Scientist: The target is the probable U2 small nuclear ribonucleoprotein B'' from Schizosaccharomyces pombe.

Target sequence: MNQNTLYVNNLNDKINKNDLRTALYMLFSTYGTVVDIVALKTPKMRGQAHVVFFDPSAAAIAMKALKNFIFFGKEMKIQYAHSKSKIIERIVAENDSRGPLKRLRDEADLE

Starting nanobody, numbered sequentially: QLQLVESGGGLVQPGGSLRLSCEASGFVSSILIEGWYRQAPGKQRELVAFILSSGTTQYADSVKGRFTISRDNAKNTVYLQMNSLRPEDTAIYYCATVGRPSRPSDRLVTYWGKGTPVTVSS

This is the structural model for those sequences.
């Protein structure tokens, strides 16, 4: 379980990827420093995102605060990300070498 | 650099209305999303509403149906119309804008206003 990273699903997949990332950034940054947001529009990953916080306490606060939150007409589902996810492994490796100011990566760049 | 100035706050009785304005000045290469946050004393700042450049809006559940966000591109101003105000709406309201500073990049920056206080009490 990755305590810094939230897995978010049941997102409105009719919202374009850049708008979704920007809106998630604005929403989740309420609770702490957001290091990265990864959102894929592939068939398997549509309507899903990973939100990476600098501090695990911010992730915990966000999860509690946004329980049952209606985001673009759909109830957002939030849980801690699995530490063995290949997407998370890439995010962690890249973020260990970077500061928080170069974040908000389009997941297409990871493919 | 983008600067945001809020106005329209004040004291109002429960059930009343206020319209907040957020005027942006300065330059960024793009504005992607504009919105309002609020923070009551001793509480965490919370999102109230935002509007995407496409015009799509999002509201916090606690204000939906009572508050309306809108944008006037000619005046470079975002509004928050607040109707049916309740004492729990008492807070400092902050305008916030997410944009890209001066050249194309994947970097986003959030610009904040200084806040405008709103008090709802009888």
């Amino acid at each position: 379980m990755n305590q810094n990273t939230l897995y978010v699903n049941n997102l409105n997949d009719k919202i374009n990827k850049n708008d979704l990332r920007t809106a998630l950034y604005m929403l989740f940054s309420t609770y702490g420093t957001v290091v990265d947001i990864v959102a894929l529009k592939t068939p398997k990953m549509r309507g899903q995102a990973h939100v990476v916080f600098f501090d695990p306490s911010a992730a915990a606060i966000a999860m509690k605060a946004l329980k049952n939150f209606i985001f673009f007409g759909k109830e957002m589902k939030i849980q801690y990300a699995h530490s063995k996810s290949k997407i998370i492994e890439r995010i962690v490796a890249e973020n260990d070498s970077r500061g928080p100011l170069k974040r908000l990566r389009d997941e297409a760049d990871l493919e | 650099q983008l600067q945001l100035v809020e106005s329209g706050g004040g004291l109002v009785q429960p059930g009343g209305s206020l319209r907040l304005s957020c005027e942006a000045s300065g330059f960024v290469s793009s504005i992607l999303i504009e919105g309002w946050y609020r923070q009551a004393p001793g509480k965490q700042r919370e999102l109230v509403a935002f509007i995407l450049s496409s015009g799509t809006t999002q509201y916090a559940d606690s204000v939906k149906g009572r508050f309306t966000i809108s944008r006037d591109n000619a005046k470079n101003t975002v509004y928050l119309q607040m109707n049916s105000l309740r004492p729990e709406d008492t807070a400092i309201y902050y305008c916030a804008t997410v944009g890209r500073p001066s050249r194309p990049s994947d970097r986003l920056v959030t610009y904040w206003g200084k806040g405008t206080p709103v008090t709802v009490s009888s």

All structures and binding effects here are computed predictions, not experimental measurements.

What happens on swapping the binder's aspartate 106 to serine and threonine 110 to leucine, both in CDR3?

Colleague: The design is superior to the start by the score, so both swaps stay. Asp106 grazes the target's Arg103 and Arg105, whereas Ser106 has no steady partner. Thr110 brushes target Tyr25, and Leu110 also reaches Met26 and Ser29. A greasier side chain may suit that patch, but the contacts are light and either swap could be responsible.

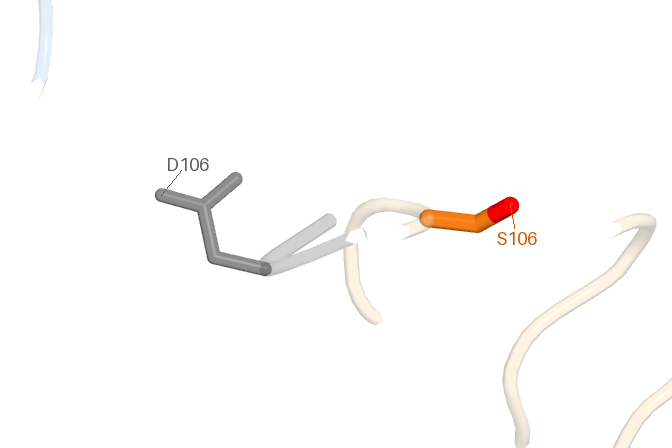
Aspartate 106 to serine, with the old side chain gray and the new orange; target residues, blue in other close-ups, are too distant to appear. Each close-up shows one of several predicted models, with close polar atoms joined by dashes; the text follows the consensus of the predictions, so the two can differ.

Scientist: What about leucine 52 to phenylalanine and threonine 56 to arginine in CDR2, with leucine 110 to serine?

Colleague: That is far inferior by the score and is dropped. Phe52 adds target Ala23 to leucine's contacts with Asp19 and Phe72, while Arg56 keeps target Phe72 and adds Ile15. Ser110 loses the light touch on target Met26. Removing that leucine may be costly, though the contacts hardly explain so large a fall.

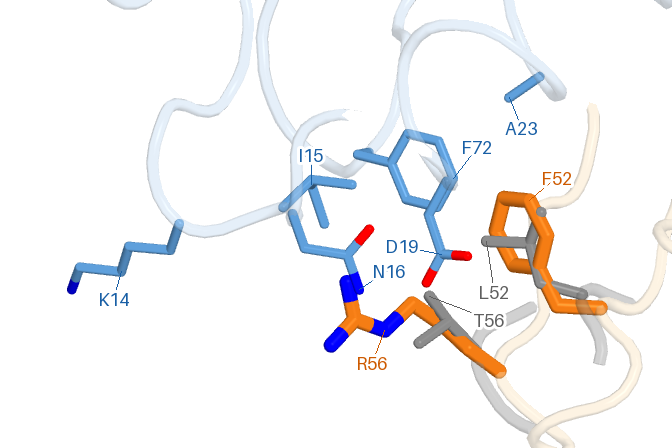
Leucine 52 to phenylalanine and threonine 56 to arginine, near target Ile15, Asp19, Ala23 and Phe72.

Scientist: And leucine 52 to phenylalanine with glutamine 58 to tyrosine in CDR2, plus proline 104 to tyrosine in CDR3?

Colleague: Slightly superior by the score, this becomes the best design so far. Phe52 again gains target Ala23. Tyr58 trades glutamine's hydrogen bonds to the target backbone at Ile70 and Phe72 for packing against both Phe71 and Phe72, plausibly a good match of aromatic rings. Position 104 has no lasting contact either way. The pose also shifts, letting framework Arg45 hydrogen-bond to the backbone of target Ser29 and Thr30.

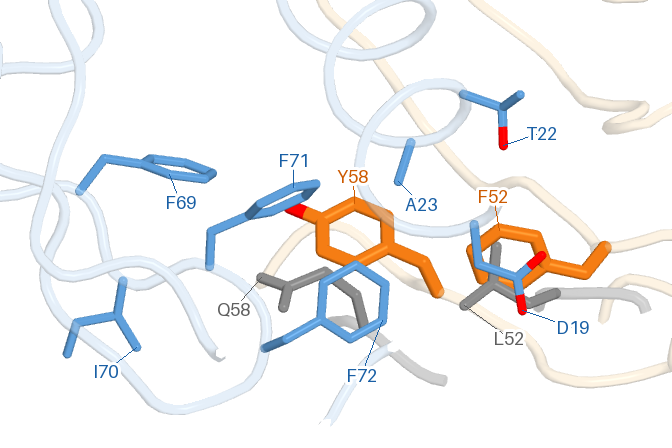
Glutamine 58 to tyrosine and leucine 52 to phenylalanine, with target Asp19, Ala23, Phe71 and Phe72.

Scientist: How do serine 105 to threonine and serine 106 to aspartate fare in CDR3?

Colleague: The score is about level, so neither is kept. Position 105 stays free of the target. Position 106 bonds to target Arg21 through its backbone, which serine and aspartate can both do.

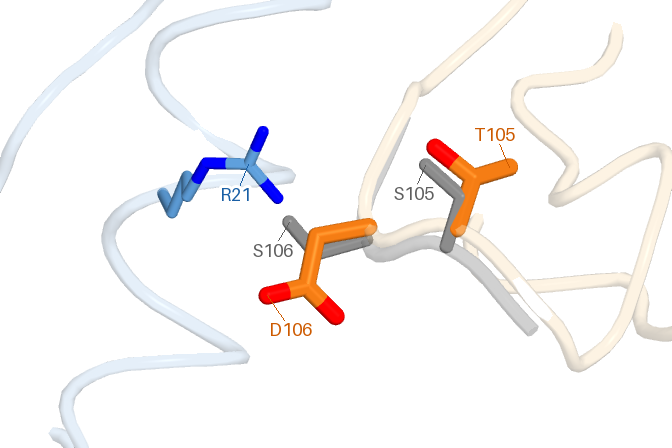
Serine 106 to aspartate and serine 105 to threonine, beside target Arg21.

Scientist: Suppose we swap leucine 32 to proline in CDR1, with threonine 56 to arginine and threonine 57 to isoleucine in CDR2?

Colleague: By the score it roughly ties the best design so far, which stands. Proline rests on target Thr22 as leucine does. Previously unengaged, position 56 forms a salt bridge with target Asp19, and position 57 grazes Phe72. Losses elsewhere, including the bond from binder Ser106 to target Arg21, may offset these gains.

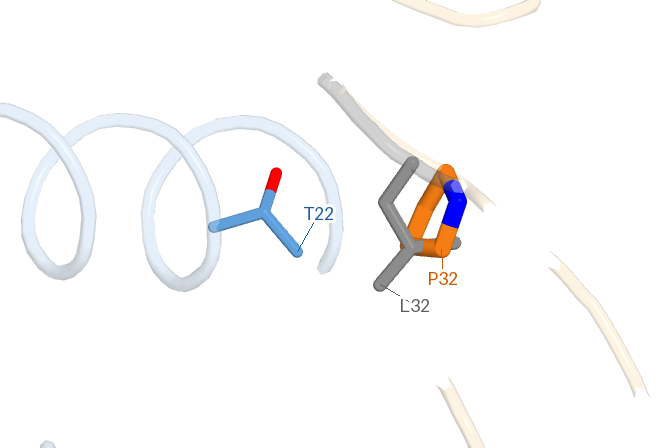
Leucine 32 to proline, next to target Thr22.

Scientist: What of arginine 100 to valine, tyrosine 104 to aspartate and serine 105 to glutamate, all in CDR3?

Colleague: The result is far inferior by the score. None of these positions holds the target steadily, before or after. The pose moves, and the binder loses Ser106's bond and Leu108's packing at target Arg21. The added negative charge might disturb the loop indirectly.

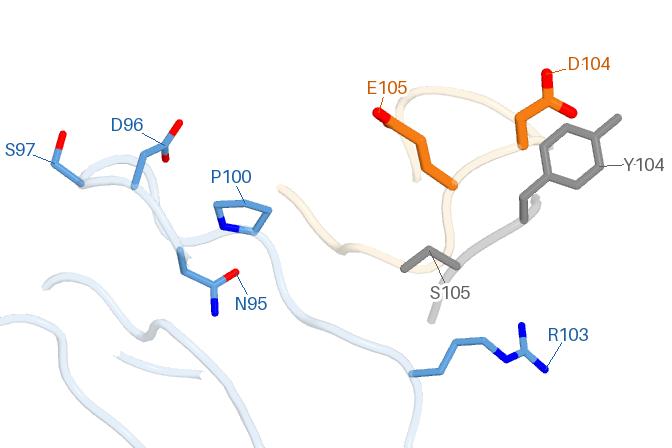
Serine 105 to glutamate and tyrosine 104 to aspartate, with target Asn95, Asp96, Ser97, Pro100 and Arg103.

Scientist: And tyrosine 58 to asparagine with serine 105 to threonine?

Colleague: By the score, that is inferior by a wide margin. Tyrosine lies against target Phe71 and Phe72, while the small, polar asparagine only skims Phe72. The binder shifts and its Arg45 loses both bonds to the target backbone. Thr105 has no steady contact and appears in an earlier neutral design, so the missing ring is the likelier cause.

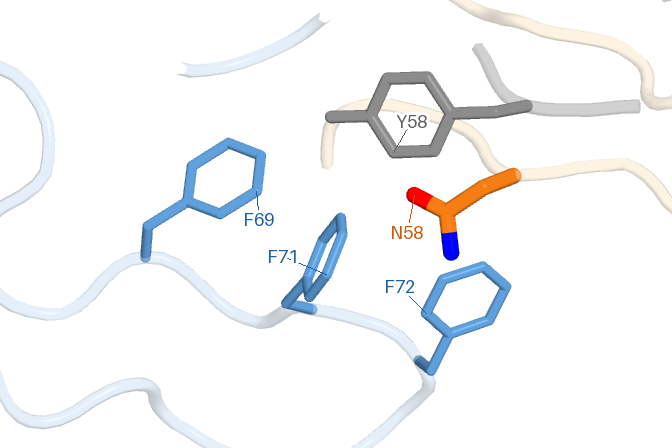
Tyrosine 58 to asparagine, facing target Phe69, Phe71 and Phe72.

Scientist: What if tyrosine 104 goes to glutamate and serine 105 to aspartate?

Colleague: This design is far inferior by the score. Neither the old nor the new residues engage the target, yet the pose changes and binder Arg45 and Ser106 lose their hydrogen bonds. With Arg100 retained this time, the acidic pair or the loss of Tyr104 looks unfavorable in itself, for reasons direct contacts don't reveal.

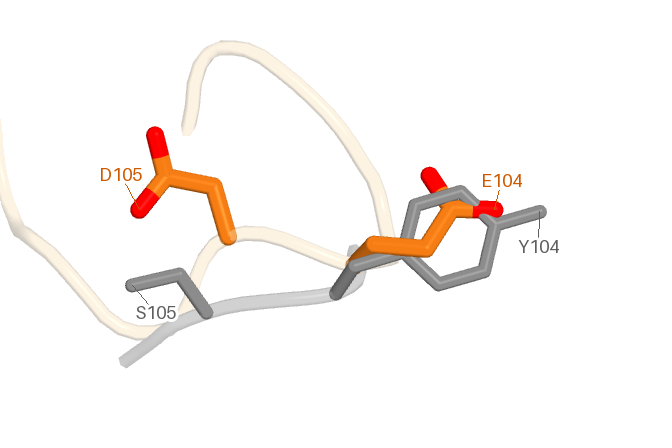
Serine 105 to aspartate and tyrosine 104 to glutamate, with no target residue near enough to show.

Scientist: How about phenylalanine 50 to methionine in CDR2, with serine 106 to tryptophan and valine 109 to tryptophan in CDR3?

Colleague: It comes out far inferior by the score. Met50 keeps target Ala23, Met26 and Phe72 and adds Phe71. Trp106 leans on target Arg105 and gives up the bond to Arg21, while position 109 still just brushes Tyr25. Two bulky rings may displace the binder, which loses packing at target Thr22 and Thr30, but the three swaps can't be separated.

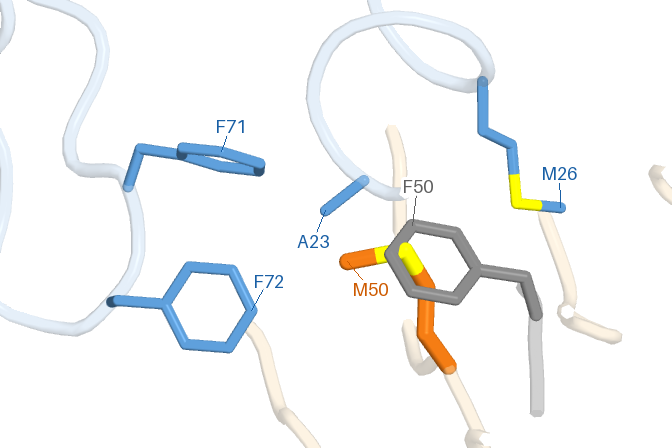
Phenylalanine 50 to methionine, among target Ala23, Met26, Phe71 and Phe72.

Scientist: What comes of tyrosine 58 to asparagine with leucine 110 to threonine?

Colleague: A design far inferior by the score. Asn58 packs against target Phe72 and bonds to its backbone, but loses Phe71. In the best design so far, Leu110 both packs against target Tyr25 and hydrogen-bonds to it through the binder backbone; Thr110 merely grazes Tyr25 and Ser29. The new bond apparently can't make up for these losses.

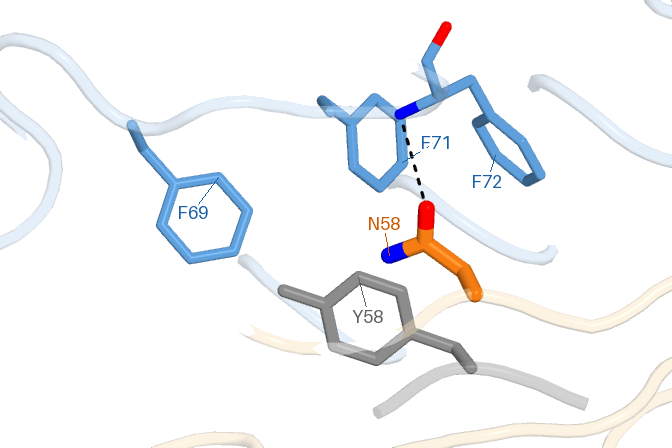
Tyrosine 58 to asparagine, alongside target Phe69, Phe71 and Phe72.

Scientist: And phenylalanine 52 to leucine with leucine 110 to alanine?

Colleague: That is probably inferior by the score. Leu52 keeps target Asp19 and picks up Thr22, but leaves Ala23 and Phe72. Ala110 retains only a faint touch on target Tyr25. Both smaller side chains may cover their aromatic partners less well.

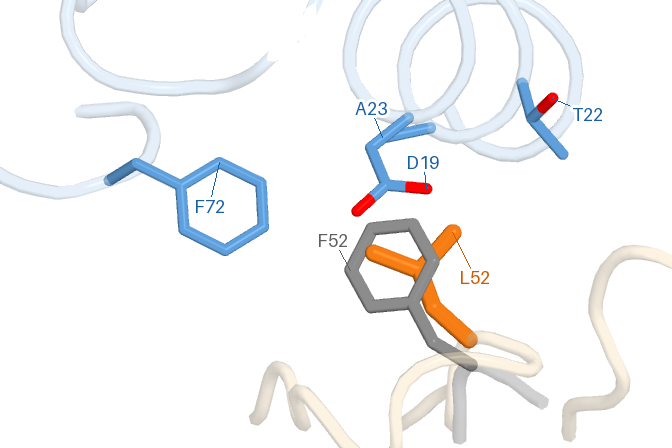
Phenylalanine 52 to leucine, with target Asp19, Thr22, Ala23 and Phe72.

Scientist: In CDR3, what do leucine 108 to phenylalanine and valine 109 to threonine do?

Colleague: They likely leave the design inferior by the score. Phe108 reproduces leucine's contacts with target Arg21, Thr22 and Tyr25, and Thr109 skims Tyr25 as valine does. However, binder Leu110 stops packing against Tyr25, perhaps because the loop adjusts around its new residues.

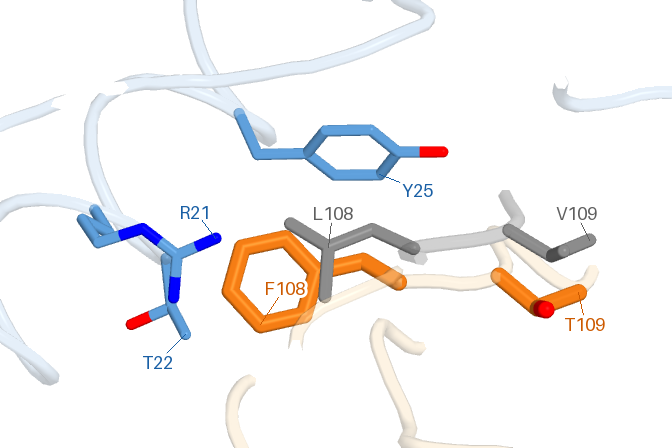
Leucine 108 to phenylalanine and valine 109 to threonine, by target Arg21, Thr22 and Tyr25.

Scientist: How does tyrosine 58 to asparagine do with serine 106 to aspartate?

Colleague: The pair is inferior by the score. Asn58 has only glancing contacts from target Phe69 to Phe72, and Asp106 loses the backbone bond to target Arg21. All three Asn58 designs shift, losing Arg45's bonds and framework Leu47's packing on target Met26, which suggests Tyr58 helps seat the whole binder.

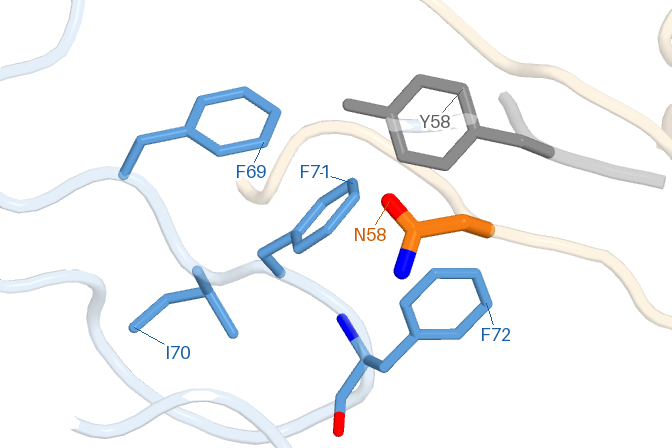
Tyrosine 58 to asparagine, near target Phe69, Ile70, Phe71 and Phe72.

Scientist: What about phenylalanine 52 to leucine, tyrosine 104 to proline and valine 109 to threonine?

Colleague: By the score it is inferior, so the best design so far is unchanged. Leu52 again exchanges target Ala23 and Phe72 for Thr22. Position 104 remains unengaged, and 109 still grazes target Tyr25. The repeated pattern points toward a ring at 52, without isolating it.

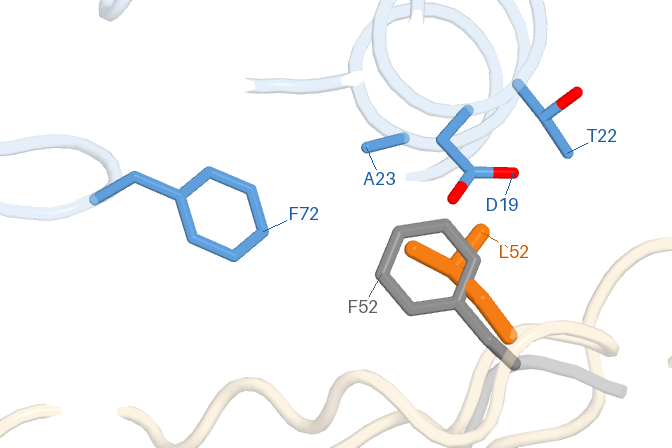
Phenylalanine 52 to leucine, beside target Asp19, Thr22, Ala23 and Phe72.

Scientist: And threonine 56 to arginine with serine 106 to glutamine?

Colleague: This one is superior by the score, and both swaps are carried forward. The pose shifts, and Arg56 lies against target Phe72, where threonine has no steady contact. Gln106 preserves the backbone bond to target Arg21. Arginine's long chain and flat, charged tip can suit an aromatic ring, but earlier Arg56 designs bring no gain, so the accompanying swaps seem to matter.

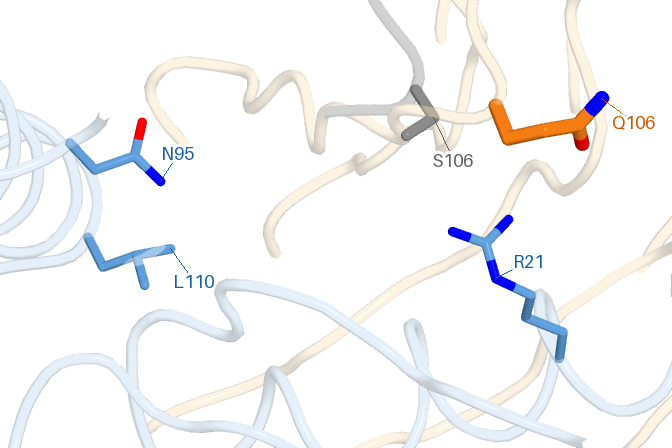
Serine 106 to glutamine, with target Arg21, Asn95 and Leu110.

Scientist: What follows from leucine 32 to proline with glutamine 106 to aspartate?

Colleague: The score is essentially unchanged, and neither swap is adopted. Pro32 keeps the contact with target Thr22. Asp106 retains the backbone bond and adds salt bridges to target Lys17 and Arg21. Exposed charge pairs often yield little, and the binder also loses Arg45's packing on target Thr30 and Val98's on Tyr25.

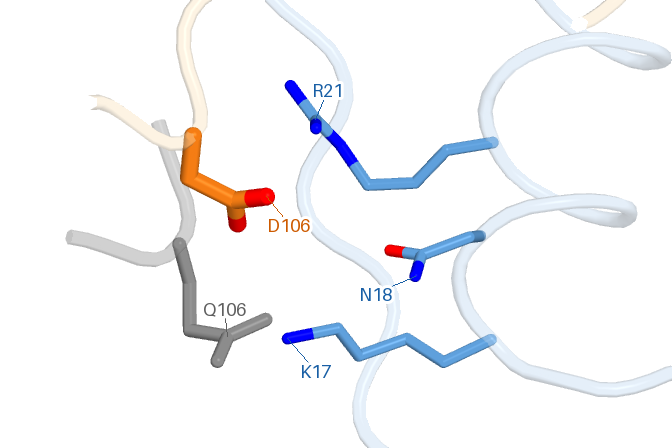
Glutamine 106 to aspartate, near target Lys17, Asn18 and Arg21.

Scientist: Which design is best overall?

Colleague: The one with Phe52, Arg56, Tyr58, Tyr104, Gln106 and Leu110. It is far superior to the start by the score, and its interface is confidently predicted.

Its sequence: QLQLVESGGGLVQPGGSLRLSCEASGFVSSILIEGWYRQAPGKQRELVAFIFSSGRTYYADSVKGRFTISRDNAKNTVYLQMNSLRPEDTAIYYCATVGRPSRYSQRLVLYWGKGTPVTVSS

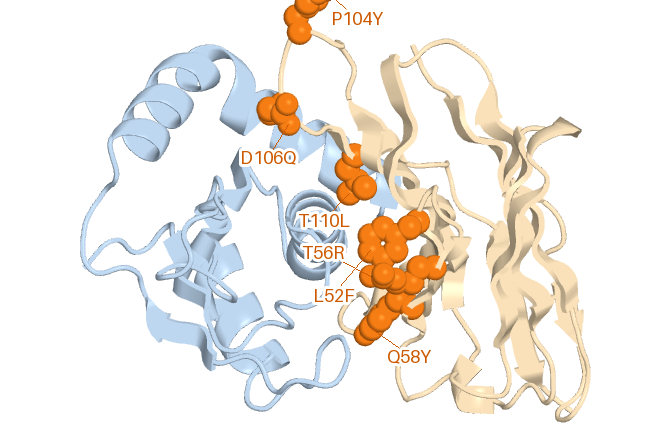
The final complex, with the target pale blue, the binder pale orange and side chains that differ from the start as orange spheres.

Scientist: So what does this target want from a binder?

Colleague: The predictions favor hydrophobic cover over the target helix around Thr22 to Leu27 and the loop bearing Phe71 and Phe72. That loop takes aromatic side chains at binder positions 50, 52 and 58, with Arg56 alongside. Binder Ile33, Tyr37, Leu47 and Val98 surround target Met26, and leucines at 108 and 110 cover target Tyr25. Hydrogen bonds join binder Arg45 to the target backbone at Ser29 and Thr30, and the binder backbone at 106 to target Arg21. Serine, glutamine or aspartate can supply the latter.

The predictions disfavor shrinking binder residues 52, 58 or 110 and placing acids at both 104 and 105, and designs with extra salt bridges show no net gain. Since every design combines swaps, these preferences are inferences, but they favor preserving aromatic and leucine packing before adding charge pairs.